# Nanobody variants against a Listeria YokE-like PH domain-containing protein

The target is a YokE-like PH domain-containing protein from Listeria.

Target sequence: MYETMIAKAGARELLGMNTSLIYGSFSYRIEGELMELDGLWISNEDAFIFYLENEEIYLLKKFAYEEIQILEQKISIVSMTKKLILKFKNKESYTLLVANGEAKVFANSVNERIQKVSQD

Starting nanobody, numbered sequentially along the chain: EVQLLESGGGEVQPGGSLRLSCAASGSPISRYEMSWYRQAPGKQREWVSTISVDGEIRYAESVKGRFTISRDNAKNTLYLQMSSLRAEDTAVYYCARTVYVGGPDSLYIKFWGQGTLVTVKP

Computed backbone of the complex, before any changes:
């Protein structure tokens, strides 16, 4: 699933130089329905993206770094599940449950980009 | 519940023509950007053509000049007229309803048809 989703993202030209990525889930409301979505989180210099493509669903959701306050890491000892909390300046937040990839490295890379656009 | 039902596929010789239909129910297609996609065996589903809510039409470069997308809002039906067919057009063709999620660059497609097979003989 992880390797397959990366290959699909590459074919869609979503990956570039200095791309950081993880595979995981978040809950997101689309057309009034709360969806549990498993996909690829992609961070590059231009965009922060959630990407999911399978036989049923194509989803490409872009987030502007300028709207994001911080991507915080939390680790649950009980569940073995790594969590990232994506917090927006408008006080919205999403919990990202990381299944594959280096959550700390991803969060650090994203936060560097958030600081760069927010300070400049 | 939204349903999309494709029809009109079949076998044709190179240079032939087919007209695909996508009958929609449960939601008016006039409110959405509607698209055709195709998937050749072993390949990723690829975009073919789109008609926007405002009637703006776009085509993939590989089909430009040979395919024509249209819709009949009263019949709630999307069409793809295919002409000058080539072997590389062999694929299962799907219609799709596009939903934008937070901006023009963010889109979600869940409502696909079952697909209709187009085979262009060698």
């Amino acid at each position: 699933m992880y390797e397959t989703m990366i290959a699909k993202a590459g074919a869609r030209e979503l990956l570039g130089m200095n791309t950081s990525l993880i595979y995981g889930s978040f809950s997101y409301r689309i057309e009034g329905e709360l969806m549990e979505l498993d996909g690829l989180w992609i961070s590059n210099e231009d965009a922060f993206i959630f990407y999911l493509e399978n036989e049923e669903i194509y989803l490409l959701k872009k987030f502007a770094y300028e709207e994001i306050q911080i991507l915080e890491q939390k680790i649950s000892i009980v569940s073995m599940t790594k969590k990232l909390i994506l917090k927006f300046k408008n006080k919205e937040s999403y919990t990202l449950l990381v299944a594959n990839g280096e959550a700390k490295v991803f969060a650090n890379s994203v936060n560097e980009r958030i600081q760069k656009v927010s300070q400049d | 519940e939204v349903q999309l039902l494709e029809s009109g596929g079949g076998e044709v010789q190179p240079g032939g023509s087919l007209r695909l239909s996508c009958a929609a129910s449960g939601s008016p297609i006039s409110r959405y950007e509607m698209s055709w996609y195709r998937q050749a065996p072993g390949k990723q589903r690829e975009w073919v053509s789109t008609i926007s809510v405002d009637g703006e039409i776009r085509y993939a470069e590989s089909v430009k000049g040979r395919f024509t997308i249209s819709r009949d809002n009263a019949k709630n039906t999307l069409y793809l007229q295919m002409s000058s067919l080539r072997a590389e057009d062999t694929a299962v063709y799907y219609c799709a309803r596009t939903v934008y999620v937070g901006g023009p660059d963010s889109l979600y497609i869940k409502f696909w048809g079952q697909g209709t097979l187009v085979t262009v003989k060698p």

All structures and binding effects described here are computed, so however plausible they look, they are predictions and not measurements.

## Trial 1: Y108E/I109F

Each trial is compared with the reference, the best design so far, which at first is the starting nanobody. Y108E/I109F changes two neighbors in its CDR3. Y108 rests against target I30, I57 and L59, while I109 lies against target Y58 and shares a backbone hydrogen bond with it.

The variant ranks far lower, and no reliable binding pose emerges. Glutamate probably suits the hydrophobic patch poorly, although the bulkier phenylalanine could also be responsible.

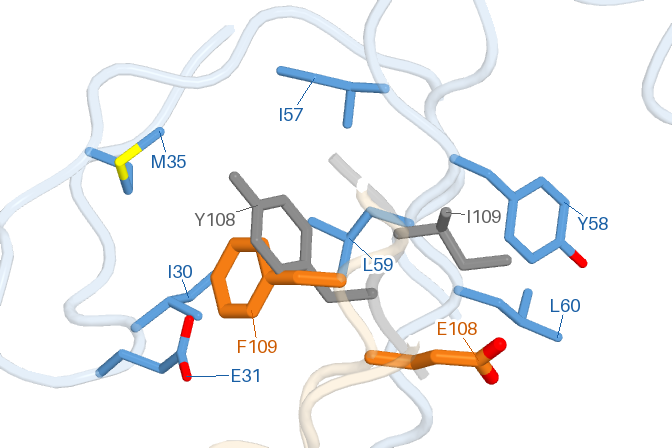
Y108E/I109F laid onto the reference pose near target I30, I57, Y58 and L59, with old side chains gray, new ones orange and target residues blue. In every panel, a dashed line is a polar contact in that particular model; only those that persist from model to model count as bonds in the text.

## Trial 2: S106G/Y108K

S106G/Y108K replaces the same tyrosine along with CDR3 residue S106, which touches target K61 and hydrogen-bonds to the backbone of target K62.

Computed binding goes down sharply, leaving the binder's placement uncertain. Glycine has no hydroxyl to offer and lysine brings a charge to a nonpolar surface, so either may contribute.

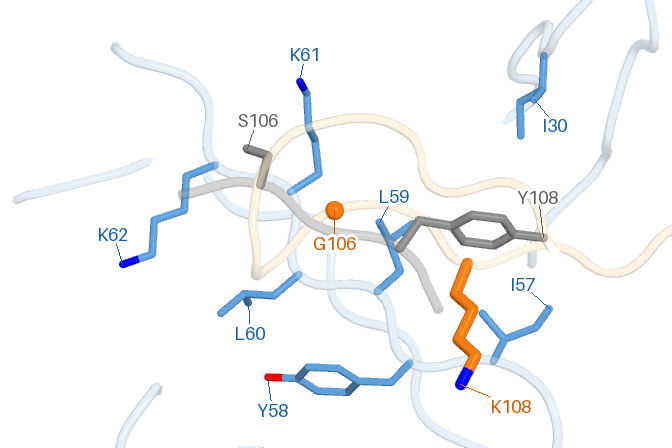
S106G/Y108K beside target I30, I57, L59, K61 and K62.

## Trial 3: Y108F/I109P

Y108F removes the hydroxyl from the ring that covers target I30, I57 and L59. I109P puts proline where the binder's backbone pairs with target Y58.

This pair ranks far below the reference and has no trustworthy pose. Proline is the likelier cause, since it lacks the amide hydrogen used in strand pairing, but the mutations are not tested separately.

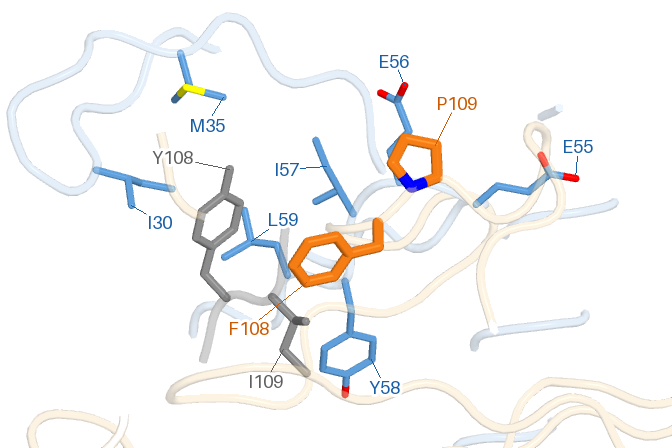
Y108F/I109P overlaid on the reference pose, with target I30, I57, Y58 and L59.

## Trial 4: I109Y

I109Y alone exchanges the binder's isoleucine beside target Y58 for a large aromatic residue.

The result is a steep drop in computed binding, with no dependable contacts to inspect. Tyrosine can still make backbone hydrogen bonds, which suggests that side-chain size or shape matters here.

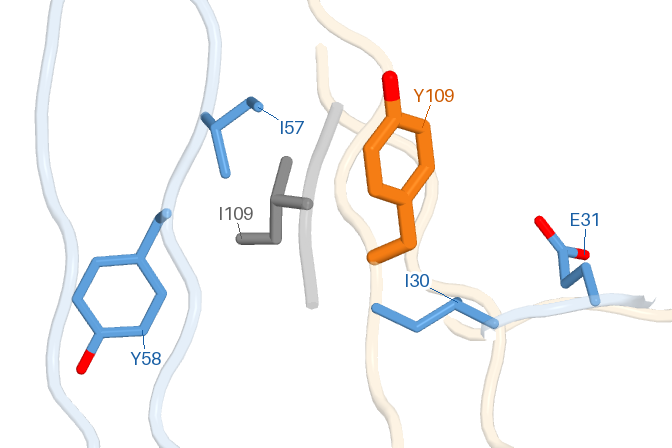
I109Y placed on the reference pose, near target I57 and Y58.

## Trial 5: I109M

I109M keeps a hydrophobic side chain next to target Y58 but makes it unbranched and flexible.

The design ranks far lower and cannot be placed with confidence. Hydrophobicity alone seems insufficient. Isoleucine branches at its beta carbon and favors an extended backbone, and none of phenylalanine, proline, tyrosine or methionine shares that branching.

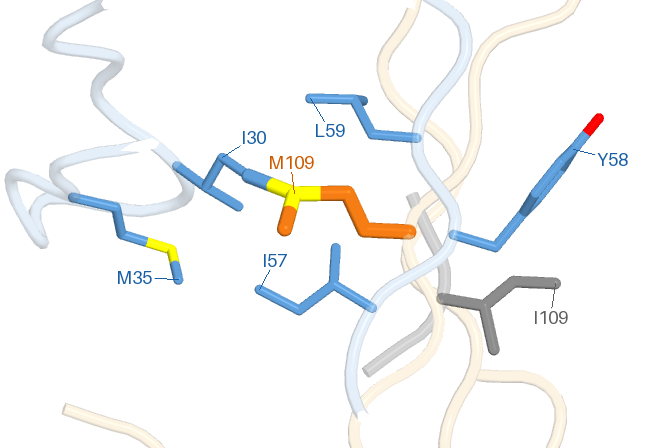
I109M with target I57, Y58 and L59.

## Trial 6: S106G/Y108W

S106G removes the binder's hydroxyl that bonds to the backbone of target K62, and Y108W enlarges the ring on target I30, I57 and L59.

Computed binding falls a long way, and the arrangement of the complex is unresolved. A looser loop, an oversized ring or both could account for this.

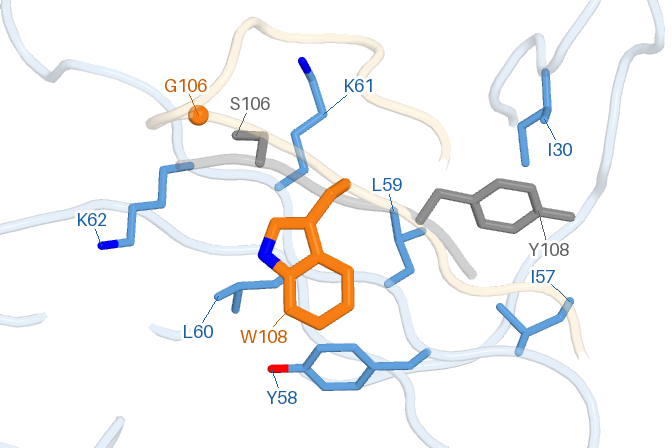
S106G/Y108W alongside target I30, I57, L59, K61 and K62.

## Trial 7: Y32V/S106R

Y32V shrinks a CDR1 residue that only grazes target E31. S106R replaces the serine next to target K61 and K62.

The variant ranks much lower, without a convincing pose. A long, positive arginine may be unwelcome beside two lysines, though an effect of Y32V cannot be excluded.

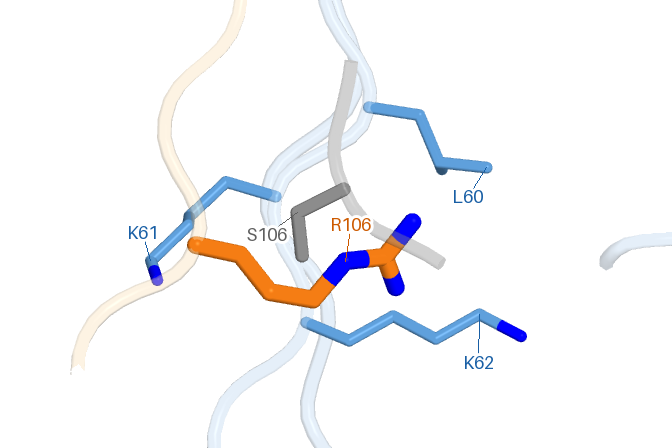
S106R superimposed on the reference pose, by target L60, K61 and K62.

## Trial 8: P28I

P28I replaces a CDR1 proline that has no lasting contact with the target.

Computed binding goes up strongly, and this variant becomes the reference. I28 makes no lasting contact either, but the interface changes elsewhere. Binder R45 gains a hydrogen bond to the backbone of target E55, and binder F111 pairs backbone to backbone with target E56, while binder W112 loses its bond to that residue. Removing the proline may let the loops settle differently, although no direct contact explains the gain.

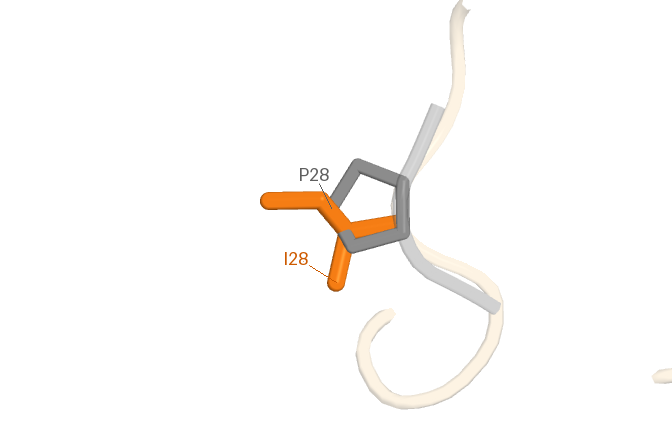
P28I, with no target residue near enough to draw.

## Trial 9: V101R/S106Y

V101R/S106Y is made on the reference that now carries P28I. V101 in CDR3 leans on target I30 and makes a backbone hydrogen bond to target K61, which S106 also touches.

The pair ranks far lower, and its binding mode is uncertain. Both new side chains may crowd the site, and arginine could also be repelled by the target's lysines.

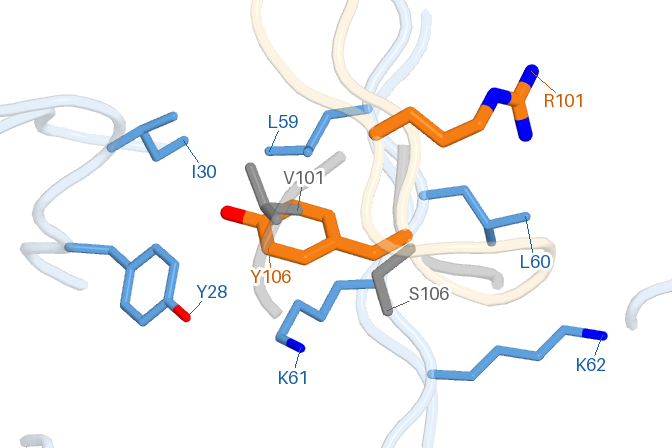
V101R/S106Y near target Y28, I30, K61 and K62.

## Trial 10: Y108E/I109Y

Y108E/I109Y puts an acid in place of the ring on target I30, I57 and L59, and a ring in place of the isoleucine paired with target Y58.

Computed binding goes down by a wide margin, and the pose shifts. Binder E108 takes over the pairing and packing with target Y58, while binder Y109 meets target I30, E56 and I57. Binder D105 gains a salt bridge to target K61 and a hydrogen bond to the backbone of K62. However, framework residues Q44 and R45 let go of target R12, and R45 also loses target E55.

CDR3 appears to slip by one residue, which keeps a tyrosine on the hydrophobic patch at the apparent cost of the framework contacts.

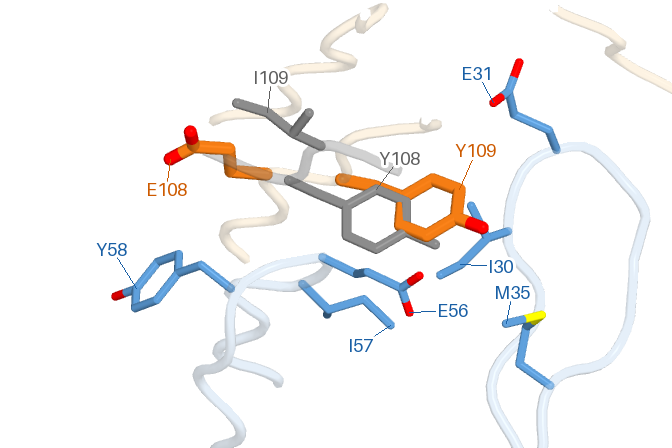
Y108E/I109Y with the old binder laid onto the new pose, beside target I30, E56, I57 and Y58.

## Trial 11: V53P

V53P introduces proline at a CDR2 position that does not steadily touch the target.

The ranking is essentially unchanged, and the mutation is not kept. P53 also stays out of the interface, and the loop presumably tolerates its rigidity.

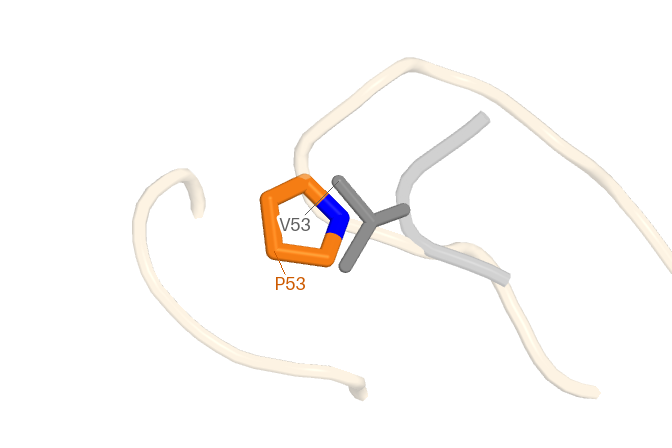
V53P, with no target residue within drawing range.

## Trial 12: S106M

S106M changes only the serine that sits against target K61 and bonds to the backbone of target K62.

The design lands far below the reference, with no well-defined pose. This single mutation shows that the position matters in its own right. Since the variants with glycine, arginine and tyrosine also rank far lower, the likely requirement is a small side chain that can hydrogen-bond.

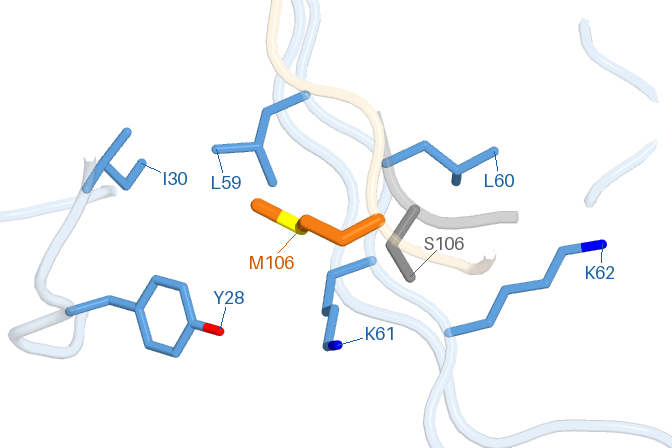
S106M next to target L60, K61 and K62.

## Trial 13: D105Q/Y108W

D105Q neutralizes a CDR3 aspartate that touches target K62. Y108W widens the ring over target I30, I57 and L59.

The variant ranks lower. Q105 stays against target K62 and hydrogen-bonds to it, and W108 keeps the tyrosine's partners while also reaching target M35 and L37. Yet the bonds from binder R45 to target E55 and from binder F111 to target E56 disappear. The larger ring may nudge the binder out of position, or the lost charge may matter near the lysines. Extra local contacts do not guarantee a higher rank.

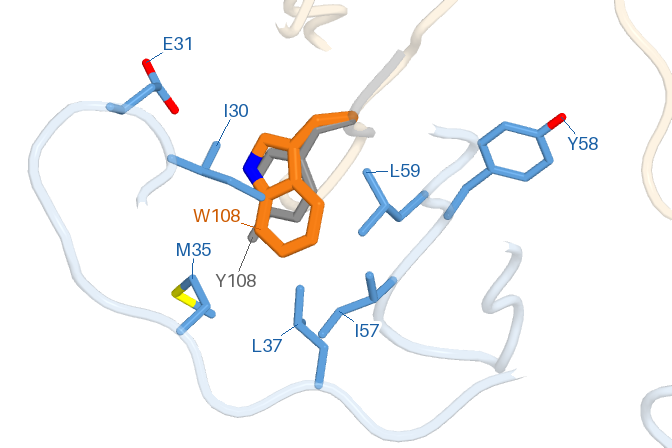
Y108W among target I30, M35, L37, I57 and L59.

## Trial 14: M34V/E56D

M34V/E56D alters M34 in CDR1 and the binder's own E56 in CDR2. Neither has a persistent contact with the target.

Computed binding goes up, so both mutations join the reference. The new residues also lack persistent contacts, so the interface offers no explanation. An effect on internal packing or loop shape is possible, and neither mutation can be credited alone.

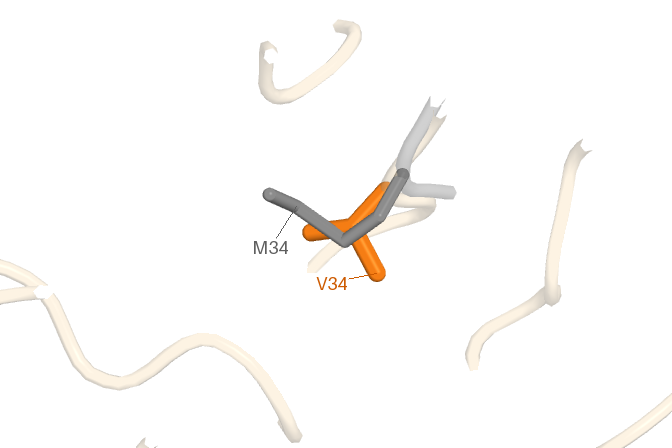
M34V, with no target residue close enough to show.

## Trial 15: Y32R/V99Y

Y32R/V99Y changes two binder residues around target E31. Y32 only brushes it, whereas V99 in CDR3 sits against it.

This variant ranks far lower and yields no reliable pose. Arginine might seem a good partner for target E31, but binder R97 already forms a salt bridge there in the reference. The second positive charge or the bulk of Y99 may disturb that arrangement.

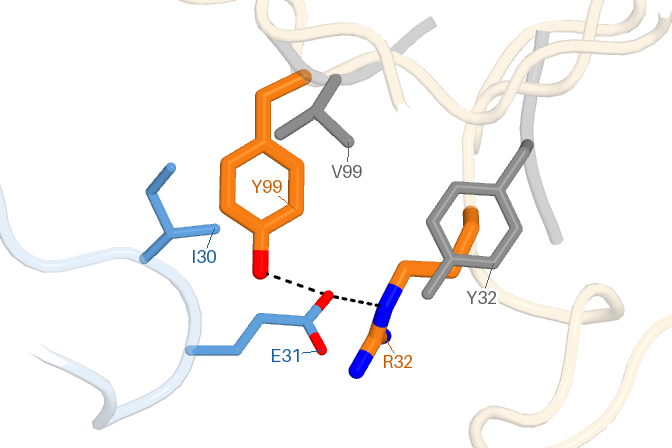
Y32R/V99Y beside target I30 and E31.

## The final design: P28I/M34V/E56D

The best design carries P28I/M34V/E56D and ranks far higher than the start. Its interface is predicted with moderate confidence.

Final sequence: EVQLLESGGGEVQPGGSLRLSCAASGSIISRYEVSWYRQAPGKQREWVSTISVDGDIRYAESVKGRFTISRDNAKNTLYLQMSSLRAEDTAVYYCARTVYVGGPDSLYIKFWGQGTLVTVKP

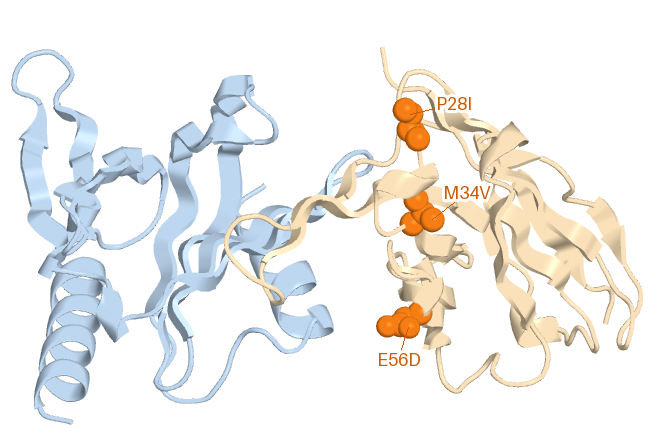
The whole final complex, with the target pale blue, the binder pale orange and the side chains changed by P28I/M34V/E56D as orange spheres.

## What this target wants from a binder

The predictions favor an extended CDR3 whose backbone pairs with the target, joining binder L107, I109 and F111 to target L60, Y58 and E56. Along this stretch they prefer a small hydrogen-bonding serine at 106, a tyrosine at 108 on the hydrophobic patch, and a beta-branched isoleucine at 109. The evidence is cleanest for 106 and 109, which are each mutated alone.

Around this core, the favored designs keep compact valines at 99 and 101, the salt bridge from R97 to target E31, and framework Q44 and R45 against target R12.

The predictions argue against charge at 108, proline in the paired strand, and bulky replacements at 99, 101, 106 or 109, although several of these are seen only in double mutations. The gains in computed binding come from leaving the contact residues intact and changing positions outside the interface.